User: How does a binder grip a surface made mostly of nonpolar helical side chains, with only scattered polar groups to pair with? The target is phosphonopyruvate decarboxylase from Actinomycetota, and the design is a 69-residue minibinder.

Target: MMDRLTALAVVDDVVGTDPLVVTCGATARELAHHHGRDSHLYLLDSMGLSAAVGLGIALAGDHRVWAIEGDGSLLMGLNALPTLGANAPATYTLIVLDNHQHASADKMPTQAEHVRLADLTAAAGLKTAVATAPDELREALLNARSADGPNAVVARIAGGNAANTPWLLDDPAAIATRFRQSLRIE

Starting binder: SKRKKLKEIKSPKFKKYKEETGSNKYDIALNLVETVPISEKDEEKLVKVLETADAEQALATITYFIEFQ

Here is the predicted structure of the unmutated complex.
């Protein structure tokens, strides 16, 4: 089973400079440290809101928008799924990193052991794919990139956090400013 | 006209959230809608968000929609 760093490397390669909204915690820290881009909006204090923020950006313009939730953060903001389905944003892909653990709680089980998240995204009307290996993840993301959304890609990953990942201490205002500027350049 | 419709949408979730928390998050998002030109099609999307999302999700979506249109 691929670890989160491996999954994030694949995500970065496919998403490129498209706007990417990133759930707080270890996911944001690991992505920023290894694959930081101005086109990433790291949500430092808001768990479960990446999907909703991404929806707002996708509804506003022509960008292809990506949002990353973990299994725990998605479950905390699960009511975003009906809104995504109802609005049906054509340029939107939700990426779920599912390890059955809270990343910020370091291996604490989540309700994802009892809930199939891909079944929930599909029931909400998202075109859903599941990936368990890096090549499957890449294929699912490329398919989502070329298709009308709303899409969901549920990546099964190993539990745990990368060693020695620094805290993300960037000023939230600076993160937002870089993000806004990256969208105007394109 | 449809900007006034958005302000007139009475969501029980917005009222309950404000009463329980004292938060003006919906007021901020709705005031932003008043200050920005929004197409009729986009107003329909925002009404749908207000009708389907809880208060915190709706605020997040609307804030970023206003910011990036």
């Amino acid at each position: 089973m691929m670890d989160r760093l491996t999954a994030l490397a694949v995500v970065d390669d496919v998403v490129g400079t498209d706007p990417l909204v990133v759930t707080c915690g270890a996911t944001a820290r690991e992505l920023a440290h290894h694959h930081g881009r101005d086109s990433h909006l790291y949500l430092l204090d808001s768990m479960g809101l990446s999907a909703a923020v991404g929806l707002g950006i996708a509804l506003a313009g022509d960008h292809r928008v990506w949002a990353i939730e973990g299994d725990g953060s998605l479950l905390m903001g699960l009511n975003a799924l009906p809104t995504l389905g109802a609005n049906a944003p054509a340029t939107y892909t939700l990426i779920v990193l599912d390890n059955h653990q809270h990343a910020s709680a370091d291996k604490m089980p989540t309700q994802a052991e009892h809930v199939r998240l891909a079944d929930l995204t599909a029931a909400a009307g998202l075109k859903t794919a599941v990936a368990t290996a890096p090549d499957e993840l890449r294929e699912a993301l490329l398919n989502a990139r070329s298709a009308d959304g709303p899409n969901a890609v549920v990546a099964r990953i190993a539990g745990g956090n990368a060693a020695n990942t620094p805290w993300l201490l960037d000023d939230p205002a600076a993160i937002a400013t870089r993000f806004r500027q990256s969208l105007r350049i394109e | 006209s449809k900007r006034k419709k958005l302000k007139e949408i009475k969501s029980p979730k917005f009222k309950k959230y404000k009463e329980e928390t004292g938060s003006n998050k919906y007021d901020i998002a709705l005031n932003l809608v008043e200050t920005v030109p929004i197409s009729e099609k986009d107003e329909e999307k925002l009404v749908k968000v207000l009708e389907t999302a809880d208060a915190e999700q709706a605020l997040a979506t609307i804030t970023y929609f206003i910011e990036f249109q």

Advisor: It has to match the surface's shape without burying polar groups that lack partners. This binder presents helices 4 and 5 and the loop between them. All structures and binding changes here come from computation, not measurement. Each step mutates the working design, the highest-ranked binder so far.

User: What do K5L and Q57N do to the binder?

Advisor: Computed binding goes up sharply, and both enter the working design. In helix 5, the shorter N57 keeps glutamine's contacts with target A52 and A80 but leaves target N79, which also loses its hydrogen bond to binder D54. Binder K45 gains a hydrogen bond to the target's L59 backbone, and binder V49 meets target N87. A compact amide may fit better, though its effect is not separated from that of K5L, in helix 1 outside the interface.

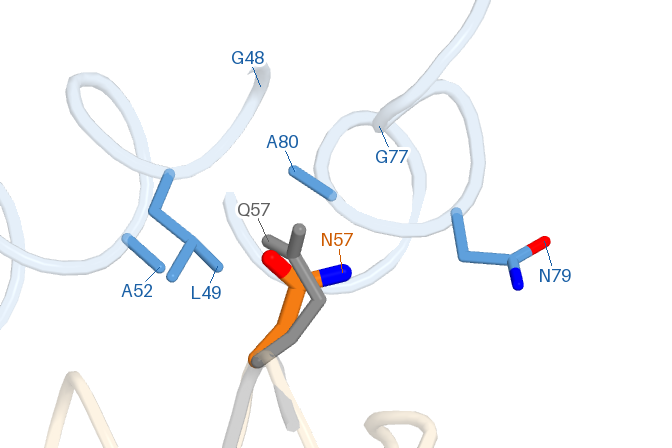
Q57N near target A52, N79 and A80, with the old side chain gray, the new one orange and target residues blue. Dashes in these pictures mark polar contacts in a single prediction; a bond that most other predictions lack is treated as absent in the text.

User: What about K45R with N57L?

Advisor: That variant ranks far lower and is dropped. In helix 4, R45 keeps the backbone hydrogen bond and adds packing on target L59. Binder L57 reaches out to target L49 and N79, while binder V49 loses target N87. Added contact evidently need not mean a better fit.

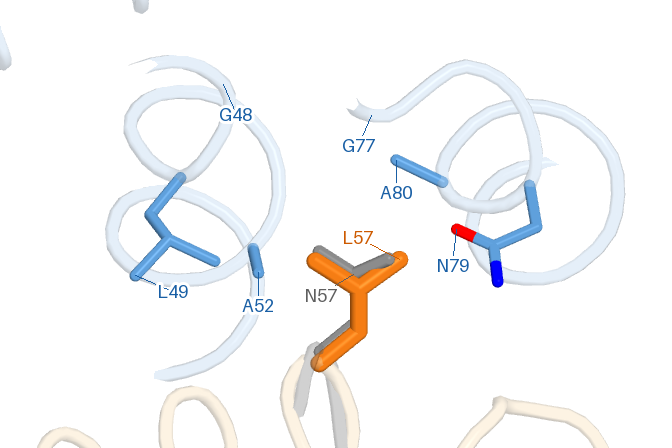
N57L beside target L49, A52, N79 and A80.

User: And N24K with K25L, in helix 3?

Advisor: Predicted binding is essentially unchanged, so neither is kept. Binder position 24 has no lasting contact either way, and leucine gives up only K25's faint touch on target L49.

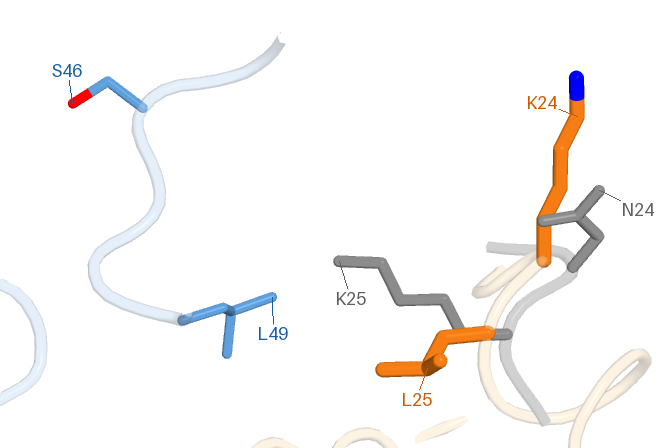
N24K and K25L with target S46 and L49.

User: How do A60V and E67K, both in helix 5, fare?

Advisor: Predicted binding is improved, and both join the working design. Binder A60 only grazes target L49, V53 and A52, whereas valine rests against them, plausibly filling a nonpolar hollow. Binder position 67 keeps its backbone hydrogen bond to target R180. Elsewhere, binder T52 gains target A86 and binder Y64 loses target L41. Neither mutation is tested alone.

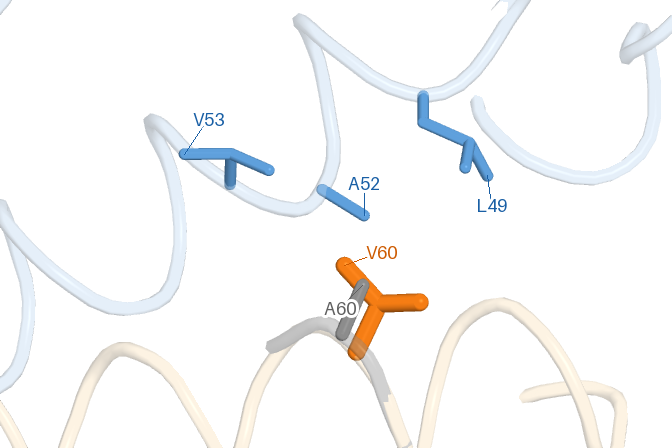
A60V beside target L49, A52 and V53.

User: What happens with Y64F and K67L?

Advisor: Computed binding stays about level, and the working design keeps Y64 and K67. Either ring lies against target V53, and the backbone hydrogen bond to target R180 survives. The hydroxyl and the lysine's charge both appear dispensable.

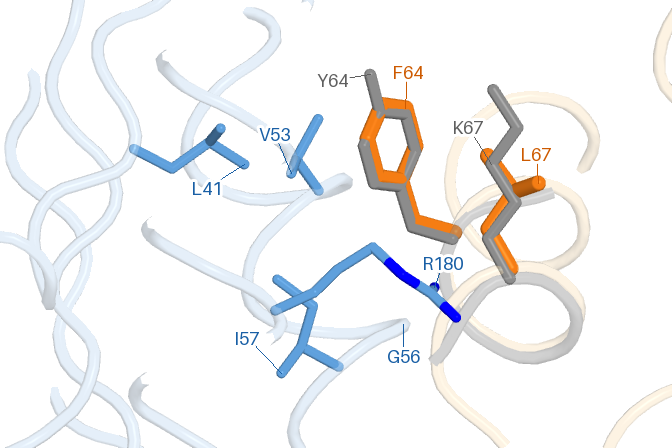
Y64F and K67L with target V53, I57 and R180.

User: And V49S with F65V?

Advisor: The pair ranks far lower, with no reliably predicted binding arrangement, and is discarded. In the working design, V49 in helix 4 touches target N87, and F65 in helix 5 covers target G56, L59 and A60. Shrinking both probably removes too much nonpolar surface.

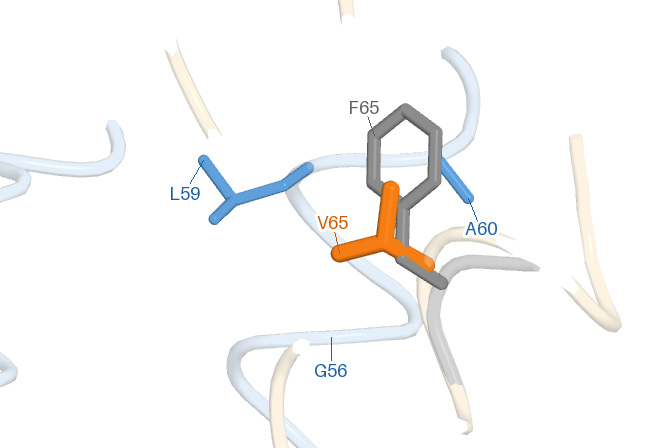
F65V with target G56, L59 and A60.

User: What do K48T and F68I bring?

Advisor: They are expected to hurt badly and are not kept. Binder K48, in helix 4, hydrogen-bonds to the target's A86 backbone, while threonine merely brushes target N87. At the end of helix 5, I68 retains target I57, F179 and L183 but misses the ring's contact with target R180. Lost reach at either position could explain the drop.

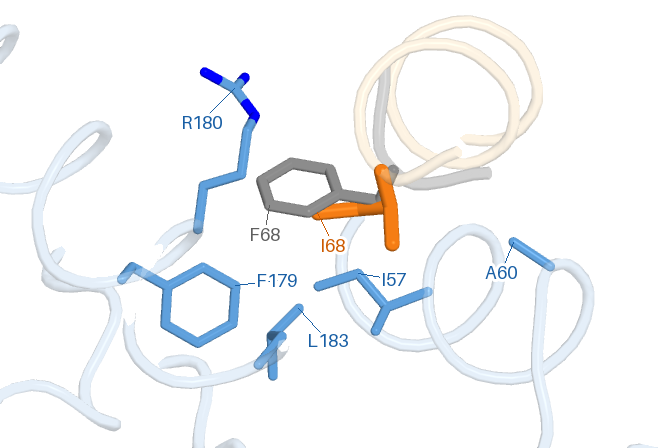
F68I among target I57, F179, R180 and L183.

User: How about K45E with K67L?

Advisor: Computed binding goes down, so the working design stands. Glutamate touches target L59 but cannot donate lysine's hydrogen bond to its backbone. Binder L67 keeps the link to target R180 and is tolerated alongside Y64F, making K45E the likelier cause.

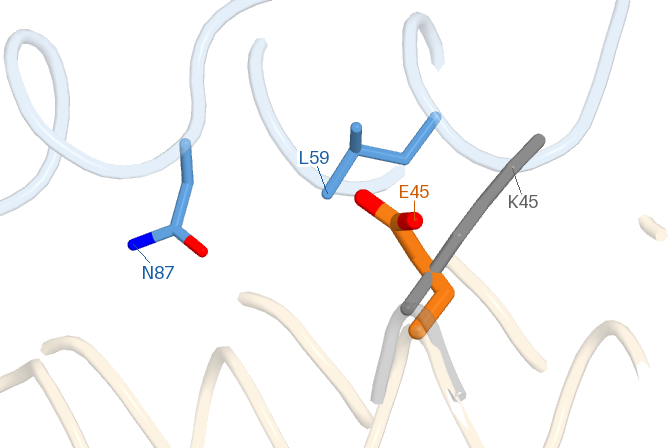
K45E near target L59 and N87.

User: And K45W with K67E?

Advisor: Predicted binding is greatly reduced, the binder's placement becomes uncertain, and both are set aside. Earlier designs dock with E67, so suspicion falls on the bulky tryptophan, which may not fit where a flexible lysine reaches the target's L59 backbone.

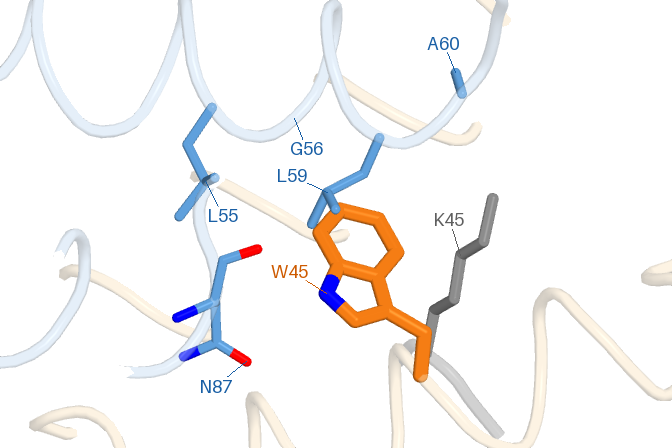
K45W laid onto the earlier design's pose, near target L59, A60 and N87.

User: What comes of E56D and V60P in helix 5?

Advisor: This variant is predicted to bind more weakly and is left behind. Binder position 56 trades packing on target L49 for a hydrogen bond to target N79, which also bonds to binder D54 and N57. Proline keeps target A52 but loses target L49 and V53, and may distort the helix. The new polar links apparently do not compensate.

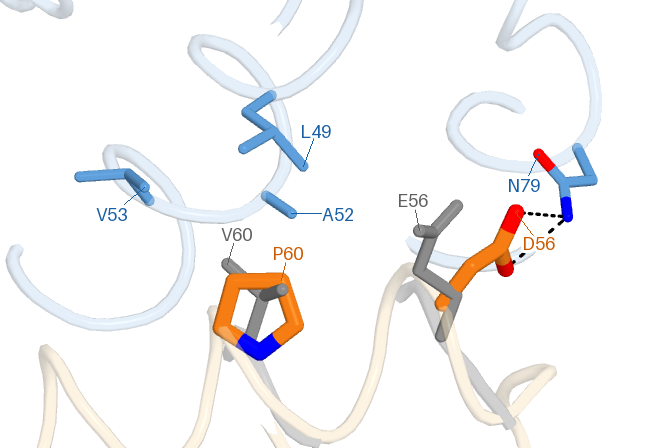
E56D and V60P with target L49, A52, V53 and N79.

User: What about K48V and T52H in helix 4?

Advisor: Computed binding falls steeply, no dependable complex emerges, and neither is adopted. Valine cannot make lysine's hydrogen bond to the target's A86 backbone. Binder T52 sits against target A86 and hydrogen-bonds to target N87, in a space that may be too tight for histidine.

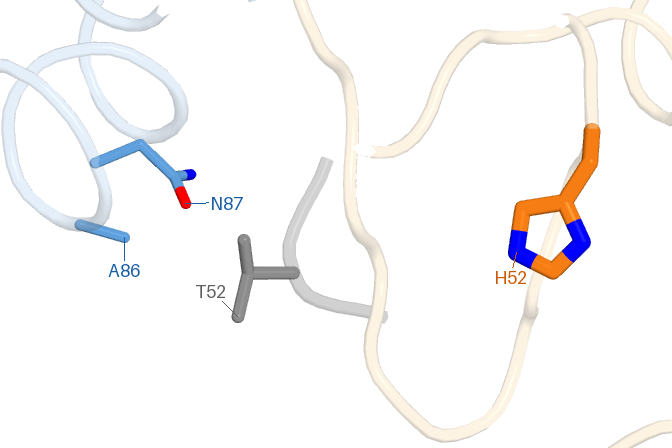
T52H laid onto the earlier design's pose, beside target A86 and N87.

User: How does N57Y with F65Y compare?

Advisor: It ranks far below the working design, which stays. Binder Y57 retains target A52, A80 and T83, adding target A51 and a hydrogen bond to the target's A52 backbone. Binder Y65 keeps phenylalanine's partners. Although binder T52 loses target A86, the contacts do not readily explain so large a drop.

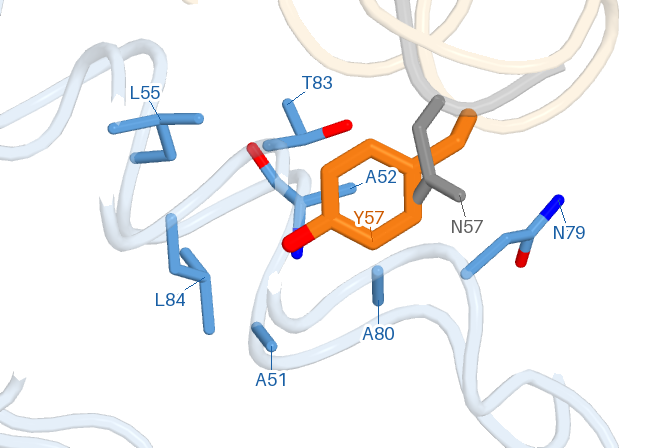
N57Y among target A51, A52, A80 and T83.

User: And N57Y paired with Q69G?

Advisor: Predicted binding is again much reduced, and the pair is dropped. Here binder Y57 loses target T83, and binder T52 again leaves target A86. The binder's terminal residue hardly touches the target in either form. Both steps share the tyrosine, suggesting that its bulk unsettles the fit.

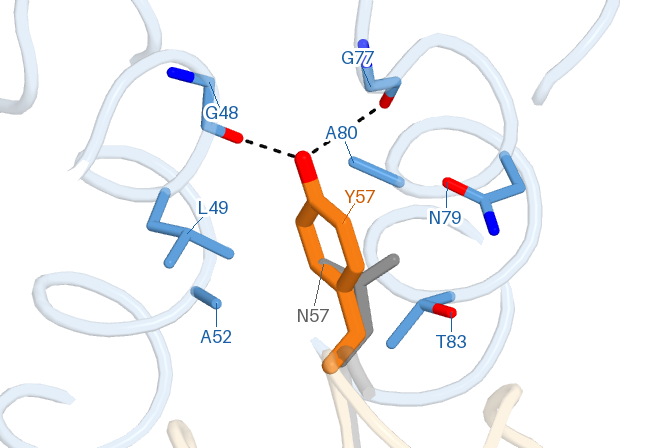
N57Y near target A52, N79, A80 and T83.

User: What do V60S and T61F do?

Advisor: They send computed binding far down, leave the docking unresolved and are not carried forward. Serine is a poor substitute for valine's nonpolar contact with target L49, A52 and V53. Binder T61, next along helix 5, hydrogen-bonds to the target's A52 backbone and touches target L55. Phenylalanine lacks its hydroxyl and may crowd the helices apart.

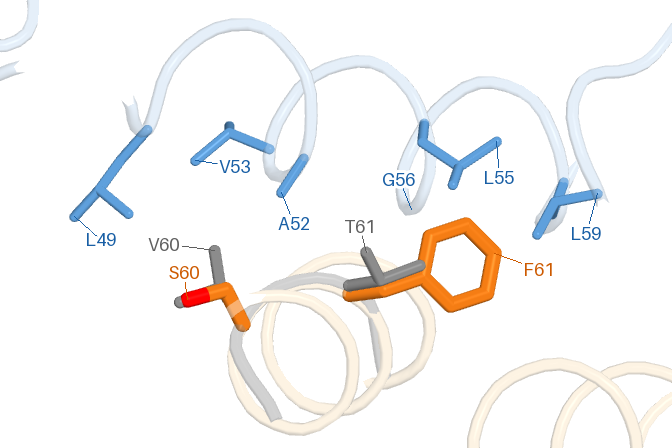
V60S and T61F laid onto the earlier design's pose, with target L49, A52, V53 and L55.

User: And V49Q with F68Y?

Advisor: These are expected to hurt, so neither stays. Binder position 49 moves from target N87 to target L59, while binder K48 and T52 both lose target A86. Binder Y68 keeps phenylalanine's contacts. A shift along helix 4 may be responsible, though the added hydroxyl could also carry a cost.

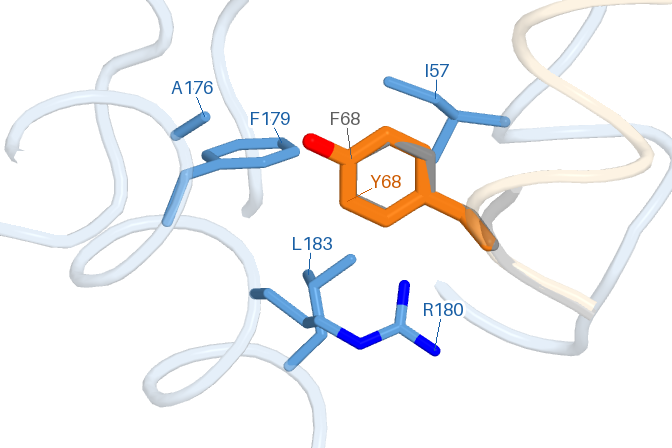
F68Y among target I57, F179, R180 and L183.

User: What about the loop mutations A53Y and D54L?

Advisor: The variant is predicted to bind far more weakly and is set aside. Binder A53 nestles against target T83, whereas tyrosine finds no stable partner, perhaps for lack of room. Binder L54 still touches target N79, but replaces a charged group with hydrocarbon beside that polar amide.

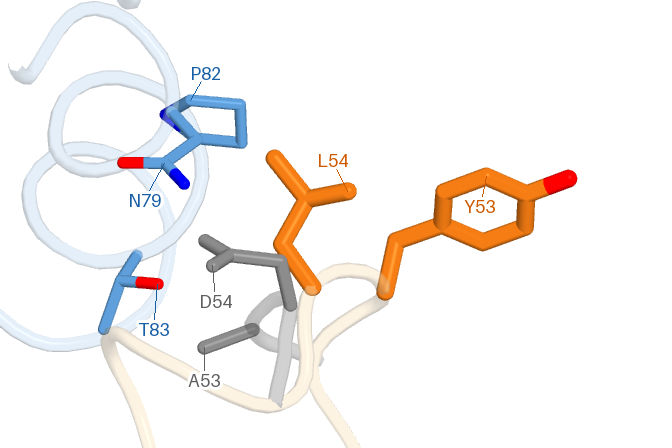
A53Y and D54L with target N79, P82 and T83.

User: How do K48I and F65W fare?

Advisor: They rank much lower, without a trustworthy placement, and are not retained. Isoleucine's side chain cannot hydrogen-bond to the target's A86 backbone, and tryptophan may overfill phenylalanine's place over target G56, L59 and A60.

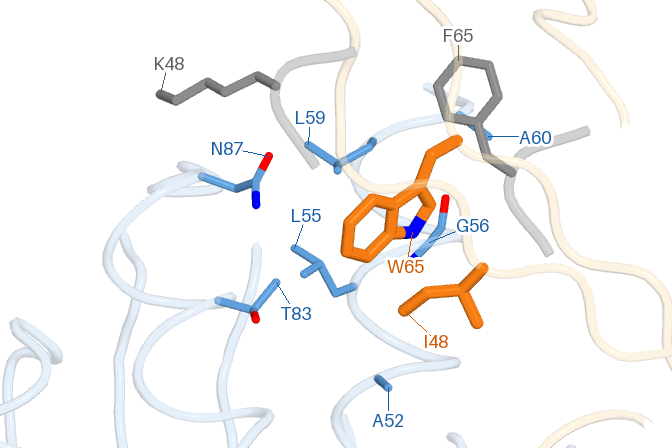
K48I and F65W laid onto the earlier design's pose, near target G56, L59, A60 and N87.

User: And N57D with K67L?

Advisor: Predicted binding is reduced, leaving the working design as it is. Binder D57 keeps target A52 but loses target A80 and T83, while binder L67 preserves its backbone hydrogen bond. Since K67L is tolerated earlier, the likely cost is placing a charge in largely nonpolar surroundings.

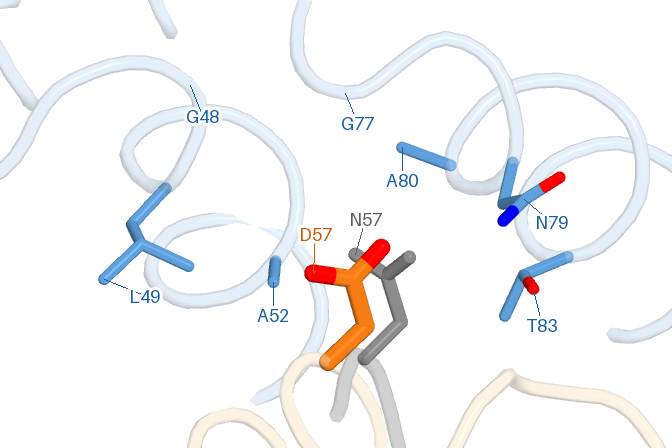
N57D beside target A52, N79, A80 and T83.

User: Which design ranks highest overall?

Advisor: The one carrying K5L, Q57N, A60V and E67K, which is predicted to bind far more tightly than the start, with a confidently modelled interface.

Final binder: SKRKLLKEIKSPKFKKYKEETGSNKYDIALNLVETVPISEKDEEKLVKVLETADAENALVTITYFIKFQ

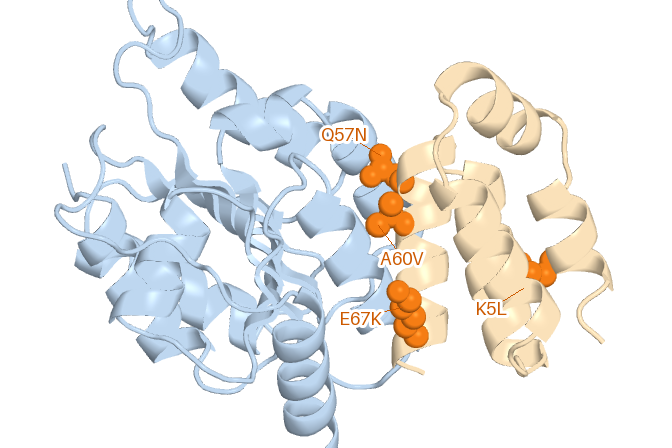
The final complex, with the target pale blue, the binder pale orange and side chains that differ from the start as orange spheres.

User: So what does this target want from a binder?

Advisor: The predictions favor a closely fitted, mostly nonpolar face on helix 5, though paired mutations make each preference an inference. That means valine at binder position 60 against target L49, A52 and V53, phenylalanine at 65 over target G56, L59 and A60, and phenylalanine at 68 among target I57, F179, R180 and L183. Binder position 57 does best with a small neutral amide, and V49 and A53 supply compact packing.

They also favor keeping binder K45, K48 and T61 as hydrogen-bond donors to the target's backbone, and binder T52 as a partner for target N87. Binder positions 24, 25 and 67 look more permissive, and 64 accepts tyrosine or phenylalanine. In the binder, the predictions argue against bulky residues at 52, 53, 57 and 61, negative charge at 45 or 57, and proline or serine at 60.